Interviewer: An arginine in one loop of our target, a thioesterase domain-containing protein from Roseobacteraceae, meets the starting nanobody with both its backbone and its charged side chain.

The target sequence is: MLRDCEPSGIVFLPRYFDMVHTVIENWLDEALDWPMSQIQGSDGLSVPFVNISADFPAPSRLGDRLTWRLAVREMRRSSMWLELTGTTGAETRVEVTGTLVLSEAVALRTRRWPDAITERVKDYLVAPDGKARKIAE

The starting nanobody is: QLQLVESGGGLVQAGGSMRLSCAASGSVSNNLMGWHRQAPGKQRELVAAYLNGATSYDDSVKGRFTISRDNTKNTVYLQMNSLKVEDTAVYYCARVDFGLEDDLYYWGQGTQVTVSS

How do they fit together?

Designer: Every structure and change in binding here is a prediction, not a measurement. Numbering is sequential along each chain, not by an antibody scheme.

That arginine is target Arg77. In the binder's CDR3 loop, Gly99 and Leu100 hydrogen-bond with it backbone to backbone, Asp103 forms a salt bridge with it, and Phe98 lies against target Val50, Ser79, Val101 and Thr110. From CDR2, Ala49, Leu51 and Asn52 together cover target Pro48, Phe49, Val50 and Leu108. This design is our reference until a variant outranks it.

Interviewer: What happens with phenylalanine in place of the binder's Leu100 and serine in place of its Asp103?

Designer: The variant ranks about the same. Leu100 rests against target Arg76, while Asp103 adds hydrogen bonds with target Ser78 and Thr110 to its salt bridge. Serine cannot keep that charge pairing. Phenylalanine might compensate, but the new arrangement is too uncertain to tell.

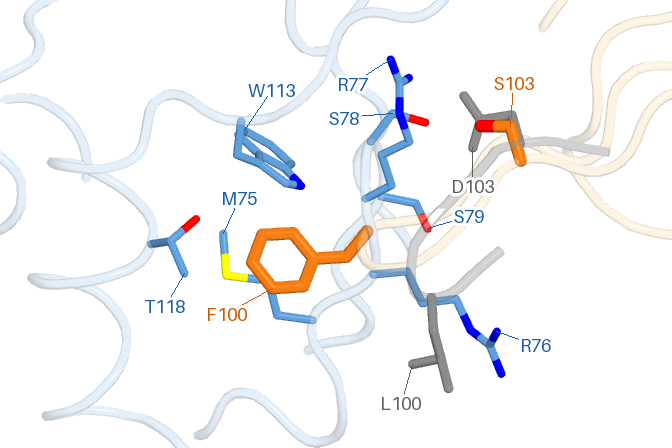
Phenylalanine in place of Leu100 and serine in place of Asp103, overlaid on the reference pose near target Arg76, Arg77 and Ser78, with old side chains gray, new ones orange and target residues blue. In every panel, a dashed line is a polar contact in that particular model; the discussion ignores those that don't recur across predictions.

Interviewer: And threonine in place of Asp103?

Designer: It ranks lower. There is no reliable placement for this variant, but a neutral side chain gives up the salt bridge to target Arg77, presumably with nothing to offset the loss.

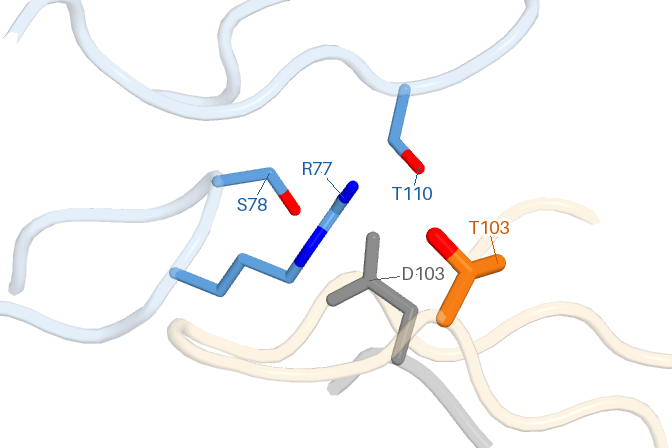
Threonine in place of Asp103, overlaid on the reference pose near target Arg77, Ser78 and Thr110.

Interviewer: What about phenylalanine in place of Leu32, in CDR1, with glutamine in place of Gly99?

Designer: The predicted effect is negative. Leu32 only grazes target Leu108 and Thr110, and Gly99 bonds to the backbone of target Arg77. Both swaps add bulk and either might crowd the interface, though the new contacts are unresolved.

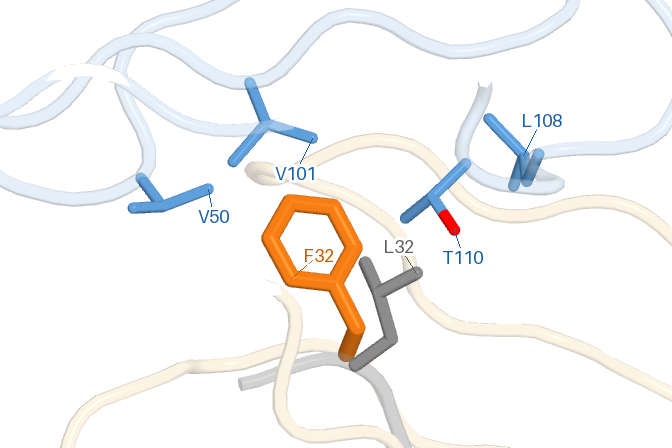
Phenylalanine in place of Leu32, overlaid on the reference pose near target Leu108 and Thr110.

Interviewer: Tryptophan in place of Gly99, alone?

Designer: That ranks worse. Glycine allows close approach and backbone angles that other residues resist. Without a dependable structure, I can only infer that tryptophan disturbs the pairing with target Arg77.

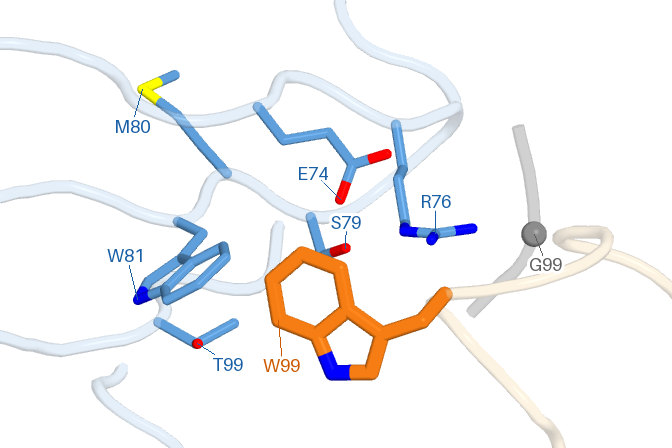
Tryptophan in place of Gly99, overlaid on the reference pose near target Glu74, Arg76 and Ser79.

Interviewer: How about leucine in place of Gly99 and tyrosine in place of Leu100?

Designer: The pair is predicted to be harmful. Both original residues bond to the backbone of target Arg77, and whether their replacements do is unclear. Losing glycine is a plausible cause, given the tryptophan result.

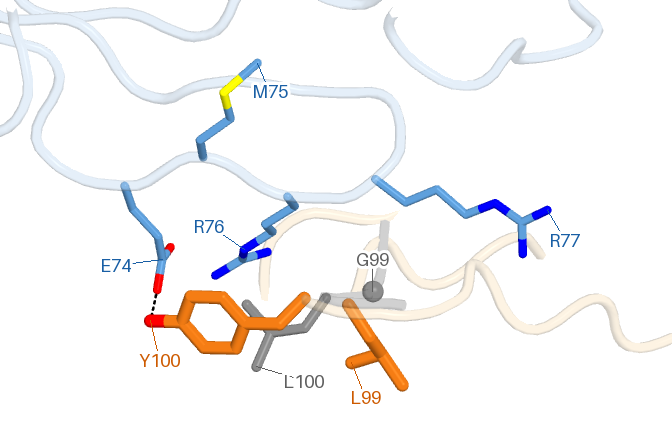
Leucine in place of Gly99 and tyrosine in place of Leu100, with target Glu74, Arg76 and Arg77.

Interviewer: Further along CDR3, what does tryptophan in place of Glu101 do?

Designer: It ranks below the reference. Glu101 makes only glancing contact with target Arg77 and Arg112, and tryptophan's position is uncertain, so contacts explain little. A negative charge may simply suit those arginines.

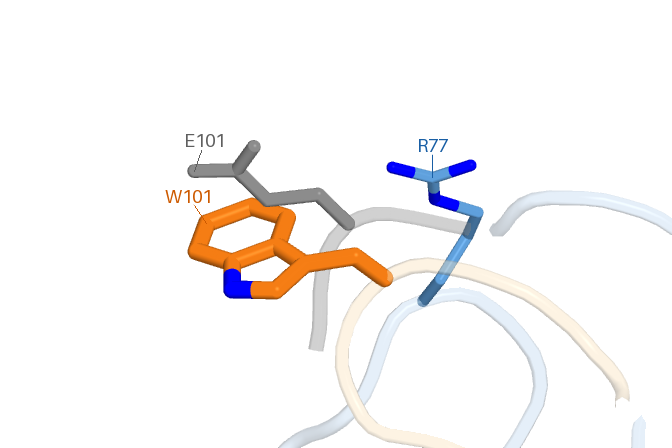
Tryptophan in place of Glu101, with target Arg77.

Interviewer: Take leucine in place of Ala49 with tyrosine in place of Phe98.

Designer: This variant ranks lower. Ala49 sits against target Leu108, and Phe98 occupies a largely nonpolar patch around target Val50 and Val101. Leucine may be too large, or tyrosine's hydroxyl costly to bury, but no trustworthy structure settles it.

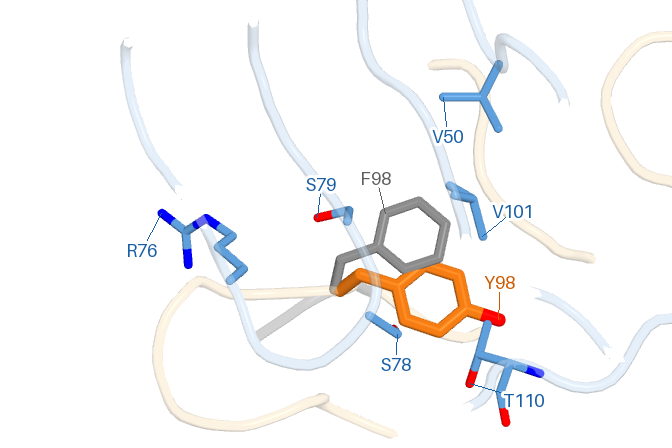
Tyrosine in place of Phe98, overlaid on the reference pose near target Val50, Ser79, Val101 and Thr110.

Interviewer: And valine in place of Leu100?

Designer: The swap is predicted to be harmless, with no gain to carry forward. Leucine's bond to target Arg77 uses backbone atoms, which valine also offers. That may explain the tolerance, although valine's own contacts are uncertain.

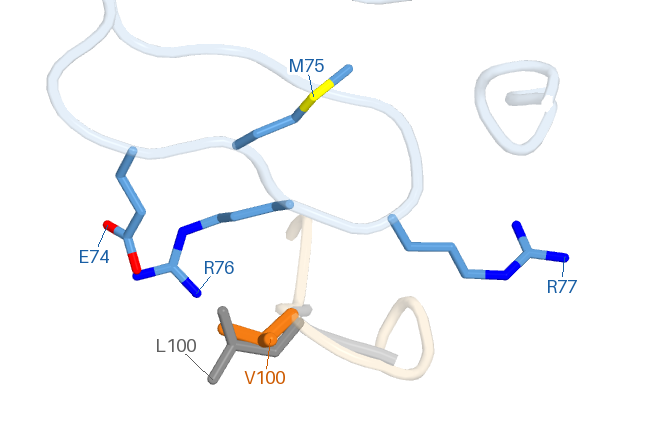
Valine in place of Leu100, with target Glu74, Arg76 and Arg77.

Interviewer: What of tyrosine in place of Phe98 with serine in place of Asp103?

Designer: Together they rank worse. They add a hydroxyl to the ring facing target Val101 and remove the charge facing target Arg77, and the resulting fit is unclear. Serine is tolerated alongside Phe100, which casts suspicion on tyrosine without isolating it.

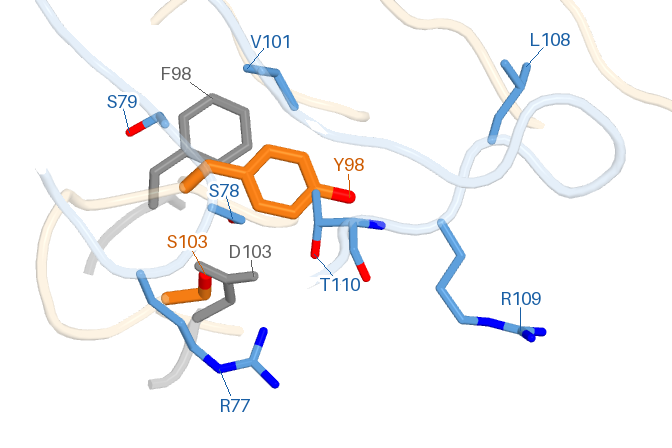
Tyrosine in place of Phe98 and serine in place of Asp103, overlaid on the reference pose near target Arg77, Val101 and Thr110.

Interviewer: Serine in place of Thr55, in CDR2, and methionine in place of Asp103?

Designer: Their predicted effect is negative. Thr55 has no consistent contact with the target, whereas methionine cannot reproduce aspartate's bonds to target Arg77, Ser78 and Thr110. I suspect methionine, though its placement is unknown.

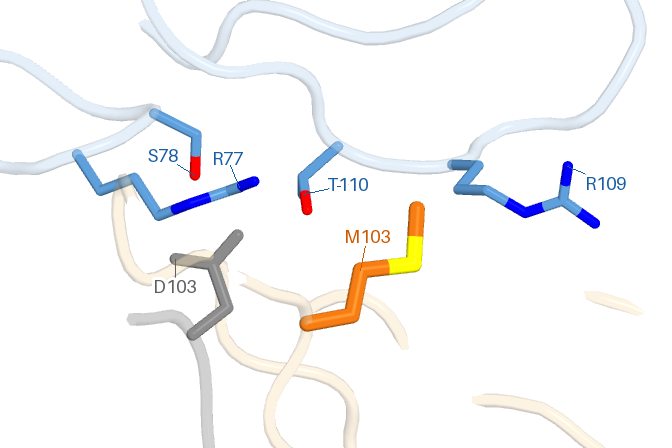
Methionine in place of Asp103, overlaid on the reference pose near target Arg77, Ser78 and Thr110.

Interviewer: How does leucine in place of Phe98 fare with asparagine in place of Asp103?

Designer: It ranks lower. Leucine stays hydrophobic but offers target Val50 and Val101 less surface, while asparagine keeps aspartate's shape without its charge. Either could matter, and the modelled complex is too doubtful to separate them.

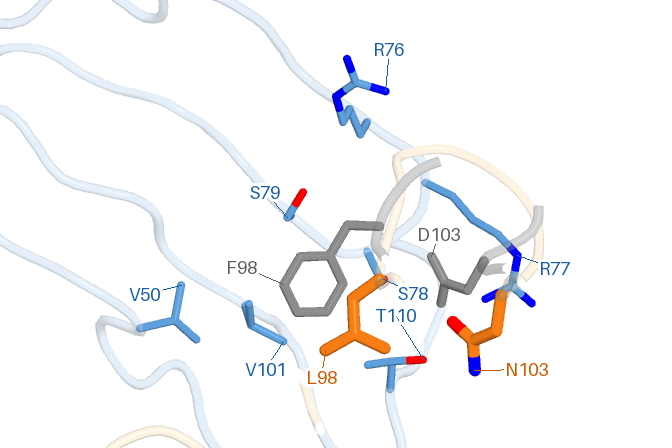
Leucine in place of Phe98 and asparagine in place of Asp103, overlaid on the reference pose near target Val50, Arg77 and Val101.

Interviewer: And proline in place of Asp102 with threonine in place of Asp103?

Designer: That combination is predicted to be harmful. Asp102 only brushes target Arg77, and the altered loop has no clear position. Threonine ranks lower by itself, so proline's stiffening of the backbone need not be the cause.

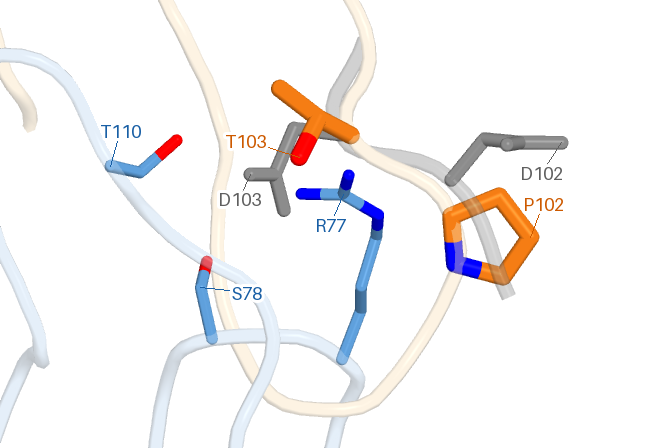
Proline in place of Asp102 and threonine in place of Asp103, overlaid on the reference pose near target Arg77, Ser78 and Thr110.

Interviewer: Consider asparagine in place of Phe98 and arginine in place of Gly99.

Designer: The variant ranks worse. A small polar group replaces the ring against the target's valines, and a long positive side chain arrives near target Arg76 and Arg77. Lost packing and repulsion are both plausible, though the geometry is unresolved.

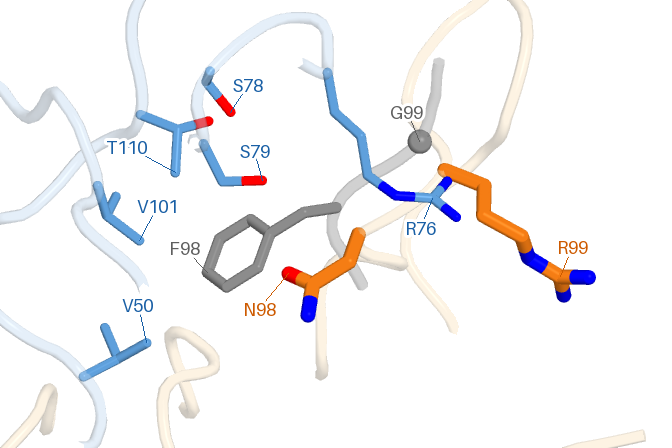
Asparagine in place of Phe98 and arginine in place of Gly99, overlaid on the reference pose near target Val50, Arg76 and Val101.

Interviewer: In CDR1, what about leucine in place of Asn30 and histidine in place of Leu32?

Designer: The predicted effect is negative. Asn30 lies against target Val50 and Asn51, and Leu32 skims target Leu108. The swaps reverse which position is polar, perhaps mismatching those neighbours, but the new contacts cannot be read reliably.

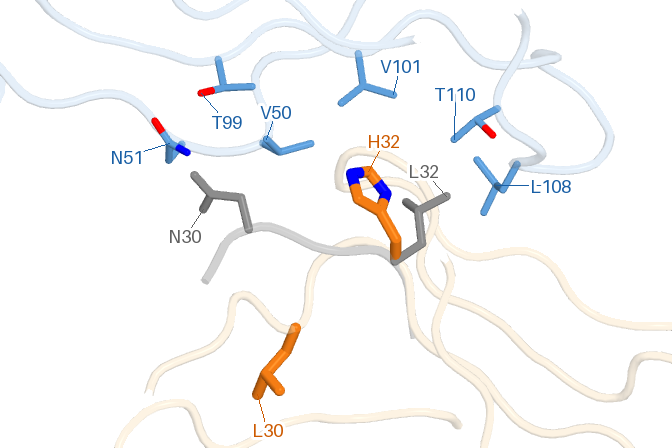
Leucine in place of Asn30 and histidine in place of Leu32, overlaid on the reference pose near target Val50, Asn51 and Leu108.

Interviewer: What happens with leucine in place of Ala54, in CDR2, and tyrosine in place of Leu100?

Designer: This ranks far higher and becomes the reference. Tyr100 keeps leucine's contact with target Arg76 and the backbone bond to Arg77, and also lies against target Glu74 and hydrogen-bonds to it. A hydroxyl-bearing ring suits that spot, offering a flat face to arginine and a donor to glutamate.

Neither alanine nor leucine at binder position 54 contacts the target consistently here, and binder Asn30 loses its contact with target Val50. Tyrosine seems the likelier contributor, but no variant isolates it. Its lower ranking beside Leu99 suggests it may need Gly99.

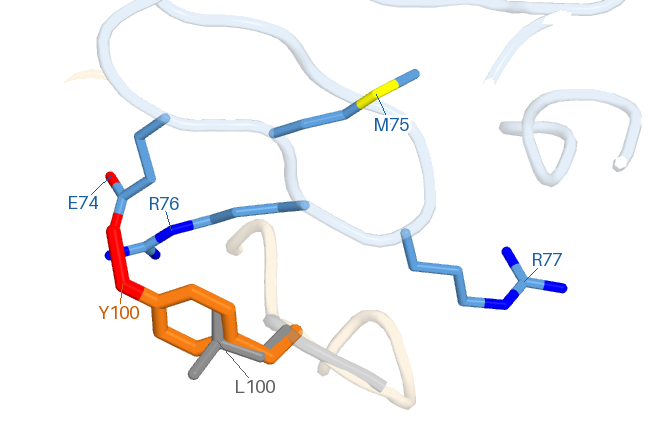
Tyrosine in place of Leu100, with target Glu74, Met75, Arg76 and Arg77.

Interviewer: On that reference, what about isoleucine in place of Leu32 and lysine in place of Gly53?

Designer: They are predicted to be helpful, and both carry forward. Leu32 rests against target Leu108 in the reference, whereas isoleucine only grazes Leu108 and Thr110. Position 53, in CDR2, has no lasting contact before or after. Binder Asp103 gains packing against target Thr110, perhaps through a small shift, but contacts do not clearly explain the gain.

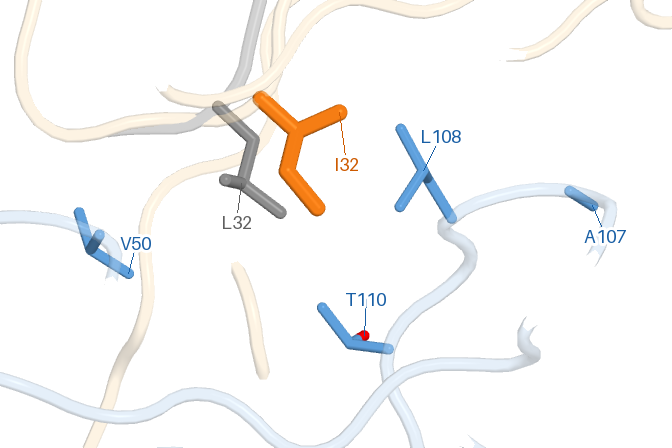
Isoleucine in place of Leu32, with target Val50, Leu108 and Thr110.

Interviewer: And tyrosine in place of Asn31, in CDR1?

Designer: It ranks better and becomes the reference. Either residue merely skims target Val50, so the effect may be indirect. Binder Asn30 settles against target Asn51, and binder Ile32 and Leu51 against target Leu108, while binder Ser56 loses a hydrogen bond to the backbone of target Val106.

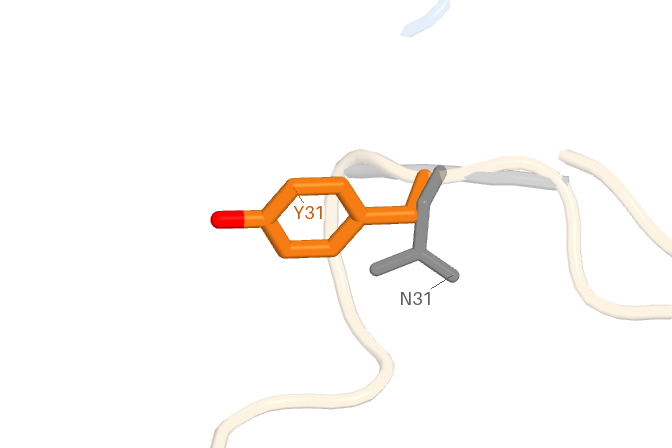
Tyrosine in place of Asn31, with no target residue close enough to be drawn.

Interviewer: How about arginine in place of Val96, in CDR3, with tyrosine in place of Asp103?

Designer: That ranks far worse, so the reference stands. Val96 has no regular target partner, but Asp103 engages target Arg77, Ser78 and Thr110. With no credible structure, my inference is that adding bulk, removing an acid and introducing a positive charge suit this arginine-rich surface poorly.

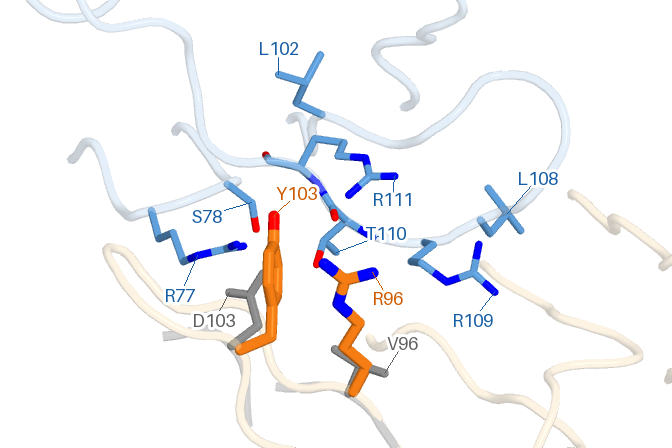
Arginine in place of Val96 and tyrosine in place of Asp103, overlaid on the reference pose near target Arg77, Ser78 and Thr110.

Interviewer: Which design ranks highest overall?

Designer: The one carrying Tyr31, Ile32, Lys53, Leu54 and Tyr100. It ranks far above the start, and its interface is predicted with confidence.

Its sequence is: QLQLVESGGGLVQAGGSMRLSCAASGSVSNYIMGWHRQAPGKQRELVAAYLNKLTSYDDSVKGRFTISRDNTKNTVYLQMNSLKVEDTAVYYCARVDFGYEDDLYYWGQGTQVTVSS

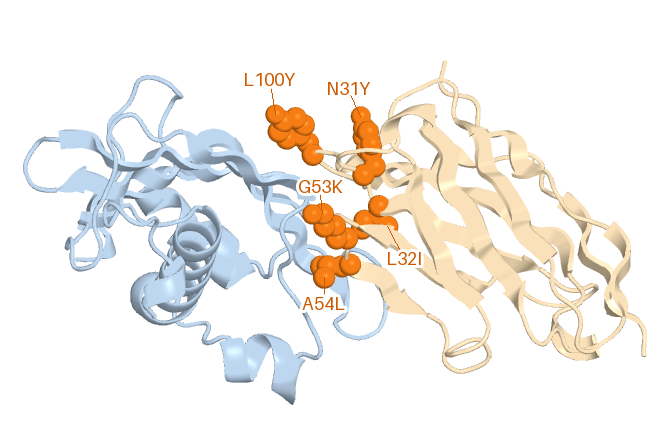
The whole final complex, with the target pale blue, the binder pale orange and side chains that differ from the start as orange spheres.

Interviewer: So what does this target want from a binder?

Designer: The predictions favor a CDR3 that pairs with the backbone of target Arg76 and Arg77. That means phenylalanine at binder position 98 against the target's valines, glycine at 99, probably tyrosine at 100 to reach target Glu74, and aspartate at 103 for target Arg77, Ser78 and Thr110.

They also favor nonpolar cover nearby. In the top design, binder Ile32, Ala49 and Leu51 gather around target Leu108, and binder Leu51 and Leu54 meet target Pro48. Small polar binder residues add hydrogen bonds: Asn30 to target Asn51, and Asn52 and Ser56 to the backbones of target Phe49 and Leu108 respectively. Binder Tyr31 seems to help indirectly.

On the binder, they argue against bulk at 99, tryptophan at 101 and replacing Phe98, though that last change never appears alone. They also favor keeping Asp103, since every variant without it ranks lower except the one pairing Ser103 with Phe100.